# Mutating a nanobody against ApaG

Target, the Co2+/Mg2+ efflux protein ApaG from Alteromonadaceae: MTLADDIKISVVTQLLENQSVPAENRYAFAYTIHMRNLSHYTVQLRNRYWQITNGNNKTHEVSGAGVVGEEPILEPNGEYTYTSGAVLDTPVGSMQGHFEFEDPTGNMFLVPVPIFSFIKANSVN

Starting nanobody: QVQLVESGGGLVQPGGSLRLSCAASGFSFRYANLAWFRQAPGKEREGVSWLSGVIDKPTYVDSVKDRFTISRHNANNTVYLQMNMLKPEDTAIYYCAATEAFDYRKHPKDFDYWGQGTQVTVSS

Computed backbone of the complex, before any changes:
Amino acid sequence: MTLADDIKISVVTQLLENQSVPAENRYAFAYTIHMRNLSHYTVQLRNRYWQITNGNNKTHEVSGAGVVGEEPILEPNGEYTYTSGAVLDTPVGSMQGHFEFEDPTGNMFLVPVPIFSFIKANSVN
Amino acid sequence: QVQLVESGGGLVQPGGSLRLSCAASGFSFRYANLAWFRQAPGKEREGVSWLSGVIDKPTYVDSVKDRFTISRHNANNTVYLQMNMLKPEDTAIYYCAATEAFDYRKHPKDFDYWGQGTQVTVSS
């Protein structure tokens, strides 16, 4: 079992209808990520990496320090939740990637985020 | 070309109010991350308020929390900072800043576009 196995990630997504402009092929989605540290070590989120794929299988990548301007510290049994957004040019898509955390000795490790979907709640036909 | 043009600064007595405006052009404003920074004489530029892009969520430095309000008006490509209960410590040049980046840190280095600034002076 690795330290990464003890960092639990869950994701919820939502279409932001008021922020979307379908006539311009602009679909805004919120994603809320919840993290829980089940390890006995204090860790700090340092970087994130995302692959975002639209409904036409076009992918782009995003990387950078922290999330939403923060580099949260997760103590043992600590939790952290944040919401951010993505704008797609299709009404469906997906996202996947990883977070990079720092352990108490300064070593970095990756926590993968399994692929999750952006979709309108009311699918039709 | 990108432009950010601040207005609404001036001289005000302690306890007074001002509304700063920042008119934007030349970039995709609707989903941009927006911020106000300030710089007092002899001090480093510091963040005041931030407005996250897609989710449109405001945050504030503790010293202005509950006194200042950031807002976005996409119809006229303008971001505002309503400043209430002003104190002499709020005296500074206020700068509007923006970035189209997906996520950002709150540091000035994370912002690509800057206005020229507007002076706010709160007399004691």
């Amino acid at each position: 079992m690795t330290l990464a196995d003890d960092i639990k990630i869950s994701v919820v997504t939502q279409l932001l209808e008021n922020q979307s402009v379908p006539a311009e092929n602009r679909y805004a989605f919120a994603y809320t990520i919840h993290m829980r540290n089940l390890s006995h070590y204090t860790v700090q989120l340092r970087n994130r990496y995302w692959q975002i794929t639209n409904g036409n299988n076009k992918t782009h990548e995003v990387s950078g320090a922290g999330v939403v301007g923060e580099e949260p510290i997760l103590e043992p049994n600590g939790e952290y939740t944040y919401t951010s957004g993505a704008v797609l040019d299709t009404p469906v898509g997906s996202m996947q990637g990883h977070f990079e955390f720092e352990d108490p000795t300064g070593n970095m490790f990756l926590v993968p985020v399994p692929i999750f979907s952006f979709i309108k709640a009311n699918s039709v036909n | 070309q990108v432009q950010l043009v601040e207005s609404g600064g001036g001289l005000v007595q302690p306890g007074g109010s001002l509304r700063l405006s920042c008119a934007a052009s030349g970039f995709s404003f609707r989903y941009a991350n927006l911020a106000w920074f300030r710089q007092a004489p002899g001090k480093e530029r510091e963040g005041v308020s931030w407005l996250s892009g897609v989710i449109d969520k405001p945050t504030y430095v503790d010293s202005v929390k509950d006194r200042f309000t950031i807002s976005r008006h996409n119809a006229n490509n303008t971001v505002y900072l309503q400043m209430n209960m002003l104190k002499p410590e709020d005296t500074a040049i206020y700068y509007c800043a923006a970035t189209e980046a997906f996520d950002y840190r709150k540091h000035p280095k994370d912002f690509d576009y800057w206005g020229q600034g507007t002076q706010v002076t709160v007399s004691s």

The site spans target strands carrying R48 and T83 to V87, with Q19 and the V68 to E71 loop nearby. All structures and binding verdicts here come from computation, not experiment. Numbering is sequential along each chain, not by an antibody scheme. Each variant mutates the nanobody and is compared with the parent sequence, the best design so far.

## G to Y at position 53, V to M at 54

In CDR2, G53 grazes target Q19, while V54 hydrogen-bonds to it through its backbone and rests on target G85 and V87. How do larger residues fare?

Result: The variant ranks far worse, with no reliable docking. Either mutation may spoil a close fit.

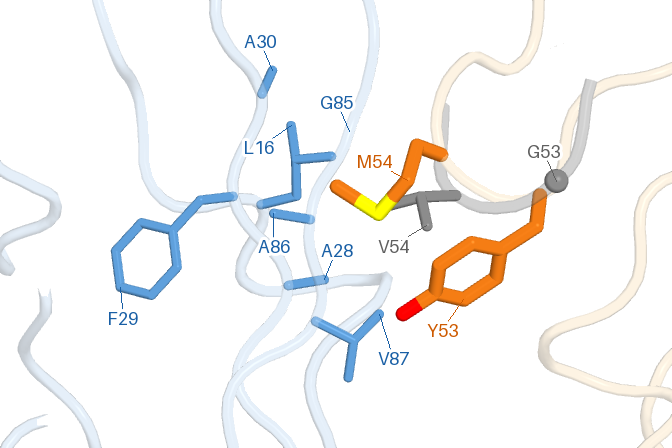
Positions 53 and 54 overlaid on the parent's pose near target G85 and V87, with old side chains gray, new ones orange and target residues blue. In every panel, a dashed line is a polar contact in that particular model; the text counts only contacts that most of the models share.

## Y to H at position 31, I to M at 55

The nanobody's Y31, in CDR1, hydrogen-bonds to target Q19's backbone and touches target V87. I55 lies against target T83 and S84. What do histidine and methionine do?

Result: They come out far behind in the prediction, without a dependable pose. A smaller, more polar ring or an unbranched chain may cover these strands poorly.

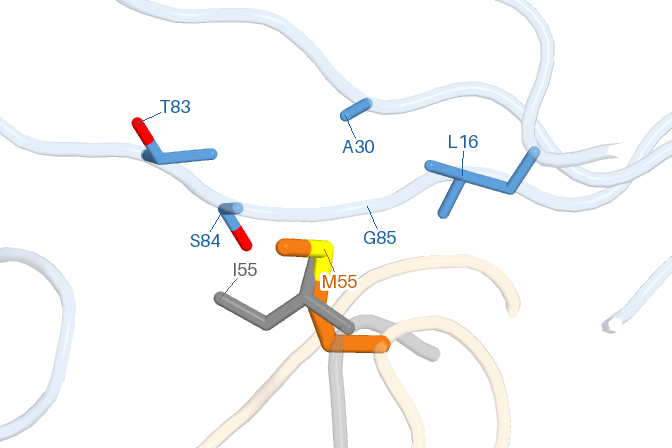
I to M at position 55, beside target L16, T83 and S84.

## V to H at position 54, D to T at 56, F to V at 102

V54 rests on target G85 and V87, and D56 brushes target Q19. In CDR3, F102 touches target Y31, I52, V62, G85 and A86. How does this trio compare?

Result: It ranks far worse and has no convincing placement. Polar histidine may suit valine's site badly, though no mutation is isolated.

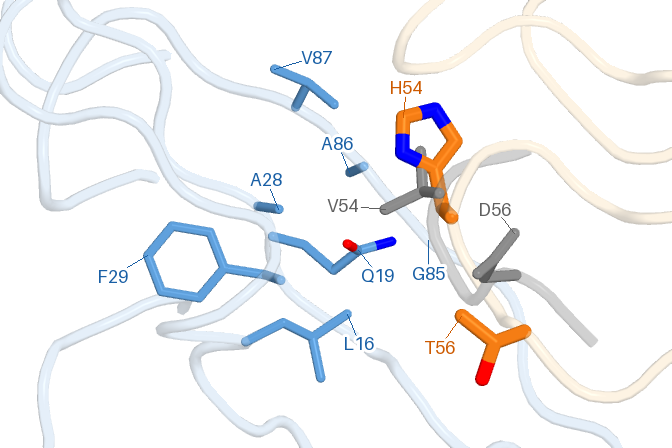
The mutations at 54 and 56 overlaid on the parent's pose, near target Q19 and V87.

## I to E at position 55, D to R at 56

I55 covers target T83 and S84, while D56 hardly reaches target Q19. What follows from changing the charges here?

Result: The ranking is far worse and the docking uncertain. Burying glutamate where isoleucine packs is plausibly costly.

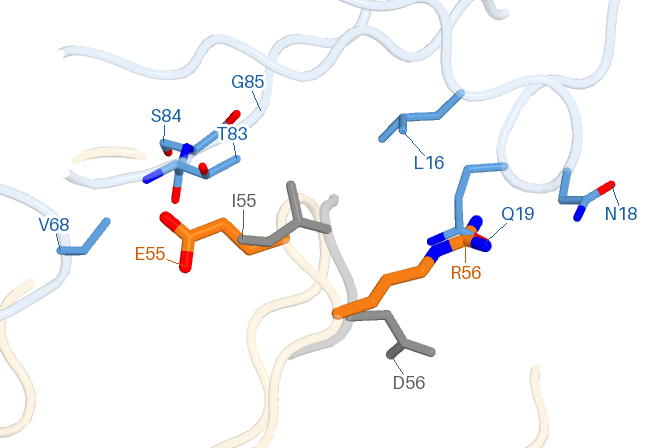
The mutations at 55 and 56 overlaid on the parent's pose, near target Q19, T83 and S84.

## Y to F at position 31, V to F at 54

The nanobody's Y31 and V54 both touch target V87 and hydrogen-bond to target Q19. How do two phenylalanines fare?

Result: The pair comes out far behind in the prediction, with no trustworthy pose. Every variant so far that replaces V54 has lost its pose, hinting that valine's shape matters.

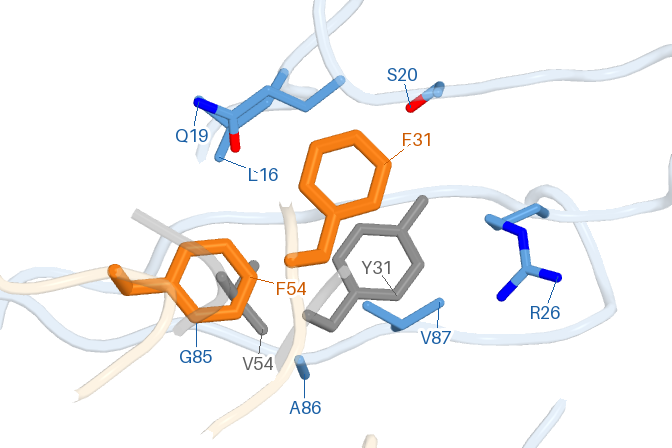
Phenylalanines at 31 and 54, near target Q19, R26 and V87.

## F to T at position 102, Y to R at 104, H to R at 107

F102 spreads over target residues including V62 and A86. Y104 shares a backbone hydrogen bond with target G69, and H107 has no lasting contact. What does a more polar CDR3 do?

Result: This variant ranks far better and becomes the parent sequence. T102 touches target V87. R104 lies along target V68 and S84, hydrogen-bonding to target T83's backbone and, through its own backbone, to target S84. R107 forms a salt bridge with target E71 and a hydrogen bond to target A65's backbone.

The arginines' reach and hydrogen bonding probably help, though the three mutations share the credit. The gain survives R105 moving near the like-charged target R48, and R30 and V54 leaving target V21 and V87, respectively.

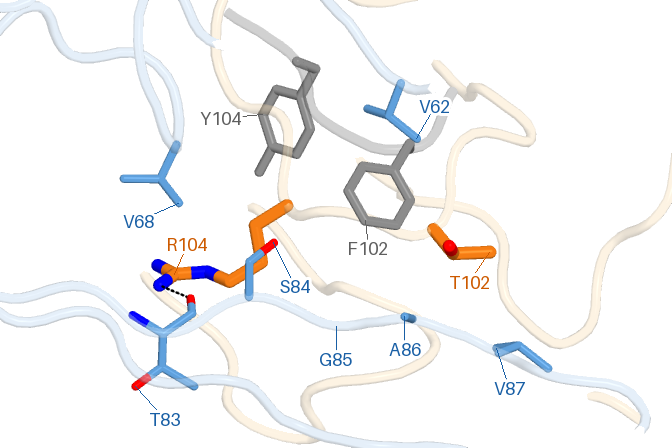
Threonine at 102 and arginine at 104, near target V68, T83, S84 and V87.

## Y to I at position 31, D to A at 103

The nanobody's Y31 now touches target Q19, R26 and V87, and D103 forms a salt bridge with target R48. What do two aliphatic residues do?

Result: They rank far worse, and no reliable complex emerges. Losing either the ring or the charge pair could be responsible.

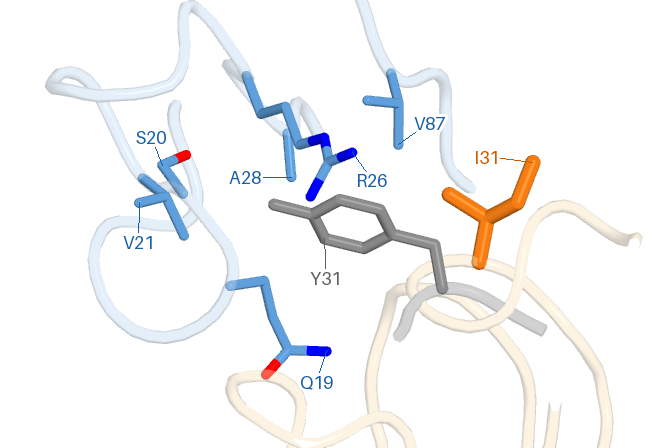
Y to I at position 31, near target Q19, R26 and V87.

## Y to F at position 31, P to T at 58

The nanobody's Y31 hydrogen-bonds to target Q19's backbone, while P58 in CDR2 makes no steady contact. How does this pairing compare?

Result: It comes out ahead in the prediction, and both mutations carry forward. F31 loses the hydrogen bond but stays on target R26 and V87, and T58 makes no steady contact. R30 regains target V21, V54 regains target V87, and I55 adds target L16.

The ring seems to matter more than its hydroxyl. That points to phenylalanine at 54 as the earlier double phenylalanine's problem, although the parent sequence differs.

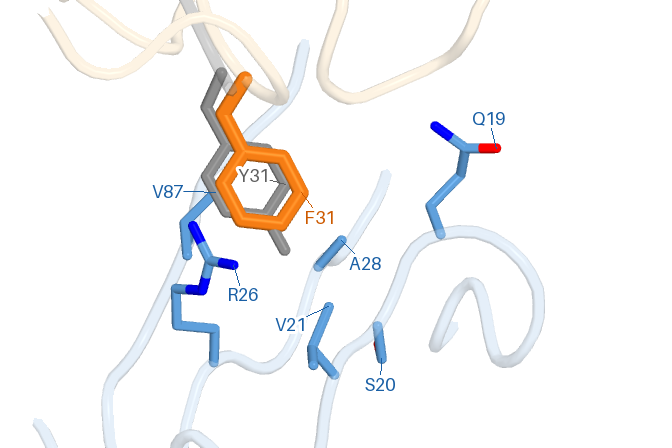
Y to F at position 31, near target Q19, R26 and V87.

## R to E at position 105, K to N at 106

R105 sits near the like-charged target R48, and K106 leans on target V68. What happens when both positive charges go?

Result: The variant ranks far worse, even though E105 forms a salt bridge with target R48. N106 only skims target V68 and G69. Lost lysine packing, or extra negative charge near target E70 and E71, may outweigh the new pair.

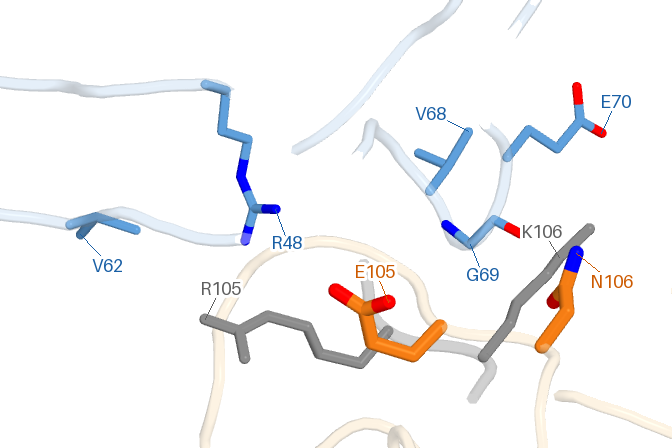
The mutations at 105 and 106, near target R48, V68 and E70.

## F to N at position 31, R to H at 104

F31 covers target R26 and V87, while R104 touches target V68, T83 and S84. How do shorter side chains fare?

Result: They fall far behind in the prediction. N31 keeps only target V87. H104 loses the hydrogen bond to target T83 and the packing on target S84. Both probably lack the reach needed.

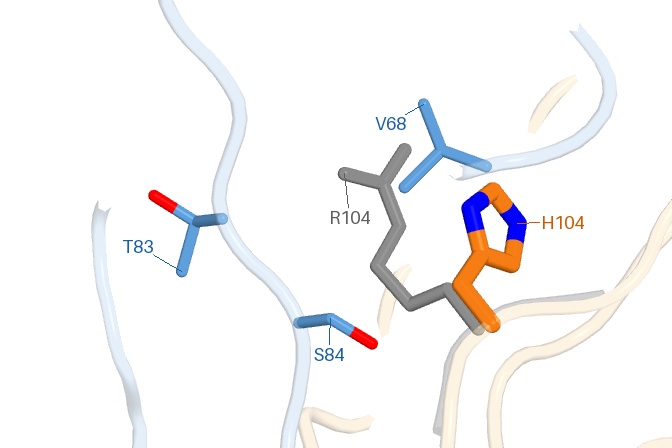
R to H at position 104, beside target V68, T83 and S84.

## V to A at position 54, I to K at 55, R to Y at 105

V54 rests on target G85 and V87, I55 on target L16, A30, T83 and S84, and R105 neighbors target R48. What is the combined effect?

Result: The variant ranks far worse, with no credible pose. Reduced packing at 54 and a charge at 55 are plausible causes, but tyrosine could contribute.

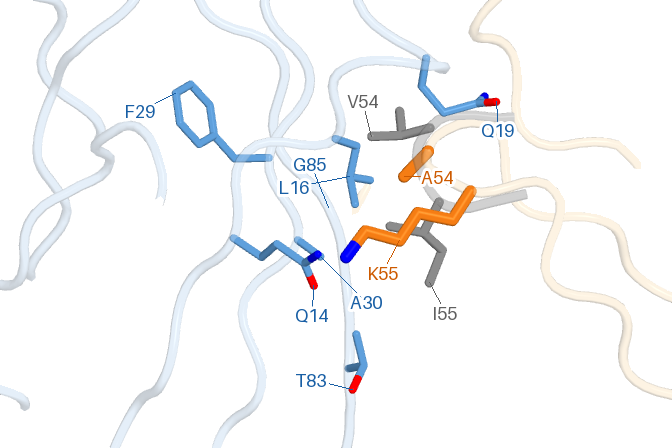
The mutations at 54 and 55 overlaid on the parent's pose, near target L16, A30 and G85.

## R to K at position 30, F to W at 31

R30 touches target V21, and F31 touches target R26 and V87. What do lysine and a larger ring do?

Result: The ranking is essentially level, so the parent sequence stays. K30 adds target Q19, while W31 adds target V21 and a hydrogen bond to target Q19's backbone. A large ring appears tolerated, but the extra contacts bring no predicted gain.

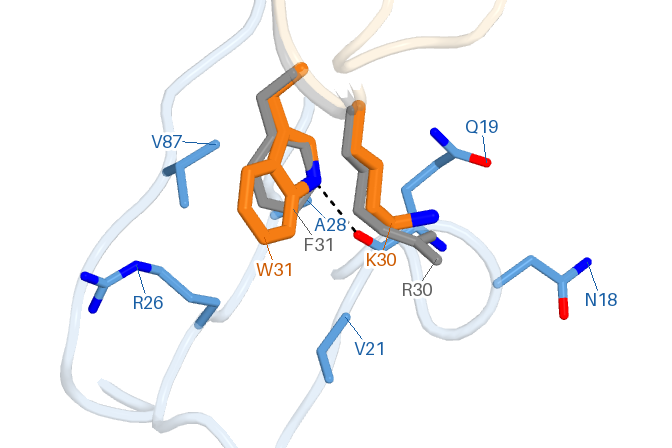
Lysine at 30 and tryptophan at 31, near target Q19, V21, R26 and V87.

## S to N at position 52, K to E at 109

Neither S52 in CDR2 nor K109 in CDR3 steadily touches the target. How does mutating them affect the ranking?

Result: The variant ranks better and becomes the parent sequence. The new residues make no steady contact either, but V54 gains packing on target A28 and a backbone hydrogen bond to target Q19. The effect may be indirect, through loop shape, since direct contacts do not explain it.

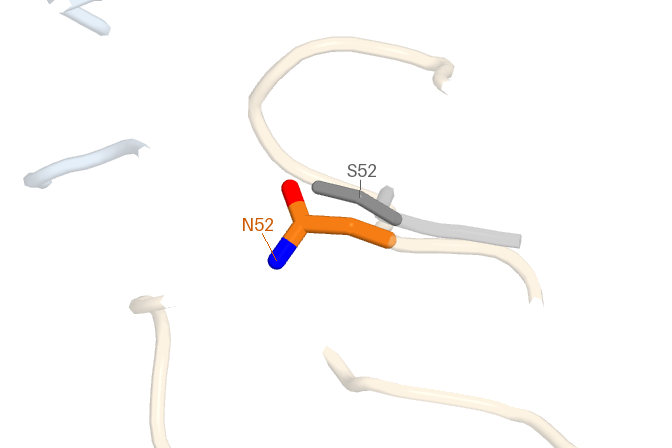
S to N at position 52, with no target residue near enough to draw.

## F to G at position 31, K to S at 106

F31 lies on target R26 and V87, and K106 on target V68. How do very small residues fare?

Result: The prediction puts them far behind, without a settled pose. Glycine removes the ring and serine shortens the reach, probably costing packing in both loops.

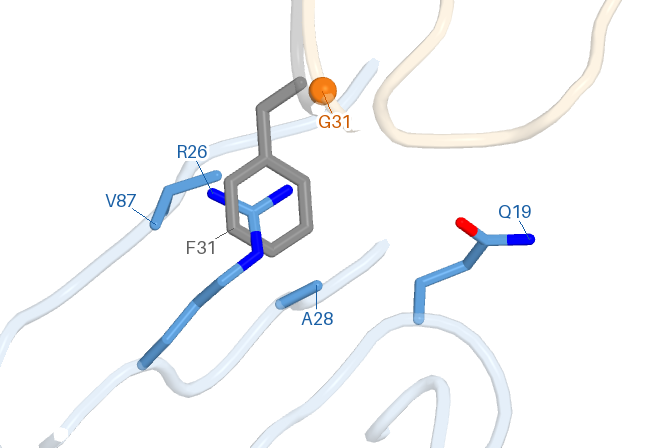
F to G at position 31, near target R26 and V87.

## R to L at position 104, R to H at 107

R104 packs on target V68 and S84 and hydrogen-bonds to target T83's backbone. R107 pairs with target E71. What do leucine and histidine do?

Result: This variant ranks worse. L104 keeps target V68 and its backbone bond to target S84 but loses the bond to target T83. H107 touches target G69, with no salt bridge. Those lost polar links likely outweigh a new hydrogen bond from R30 to target Q19.

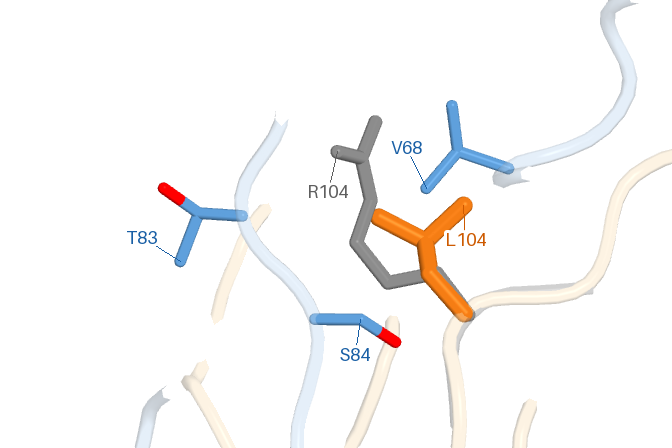
R to L at position 104, beside target V68, T83 and S84.

## What this target wants

The best design carries F31, N52, T58, T102, R104, R107 and E109. It ranks far better than the start, with a confidently predicted interface.

Final nanobody: QVQLVESGGGLVQPGGSLRLSCAASGFSFRFANLAWFRQAPGKEREGVSWLNGVIDKTTYVDSVKDRFTISRHNANNTVYLQMNMLKPEDTAIYYCAATEATDRRKRPEDFDYWGQGTQVTVSS

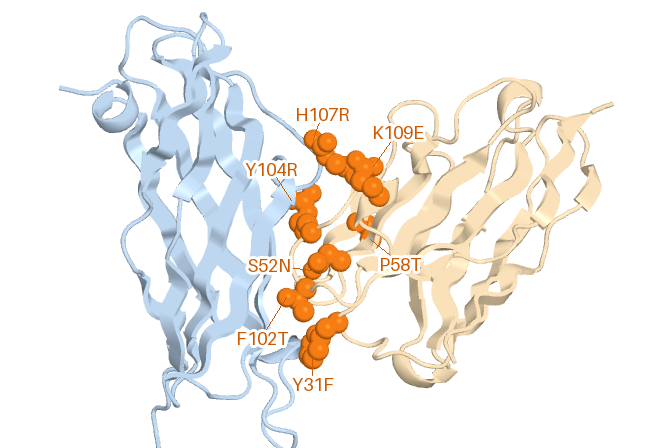
The final complex, with the target pale blue, the nanobody pale orange and mutated side chains as orange spheres.

Because mutations always come in groups, each preference is an inference. The predictions favor a large aromatic ring at nanobody position 31, against target R26 and V87. They favor keeping G53 and the branched, nonpolar V54 and I55 against the surface formed by target L16, Q19, A28, A30 and T83 to V87.

In CDR3, they favor T102 by target V87 and an acidic D103 facing target R48. Long, basic side chains are preferred beyond it: R104 reaching target T83 and S84, K106 on target V68, and R107 paired with target E71.

The predictions argue against small or non-aromatic residues at 31, the replacements tried at 54 and 55, and shortening 104 or 106. They also caution against judging by one attractive contact, since the variant with a new salt bridge at 105 ranks far worse.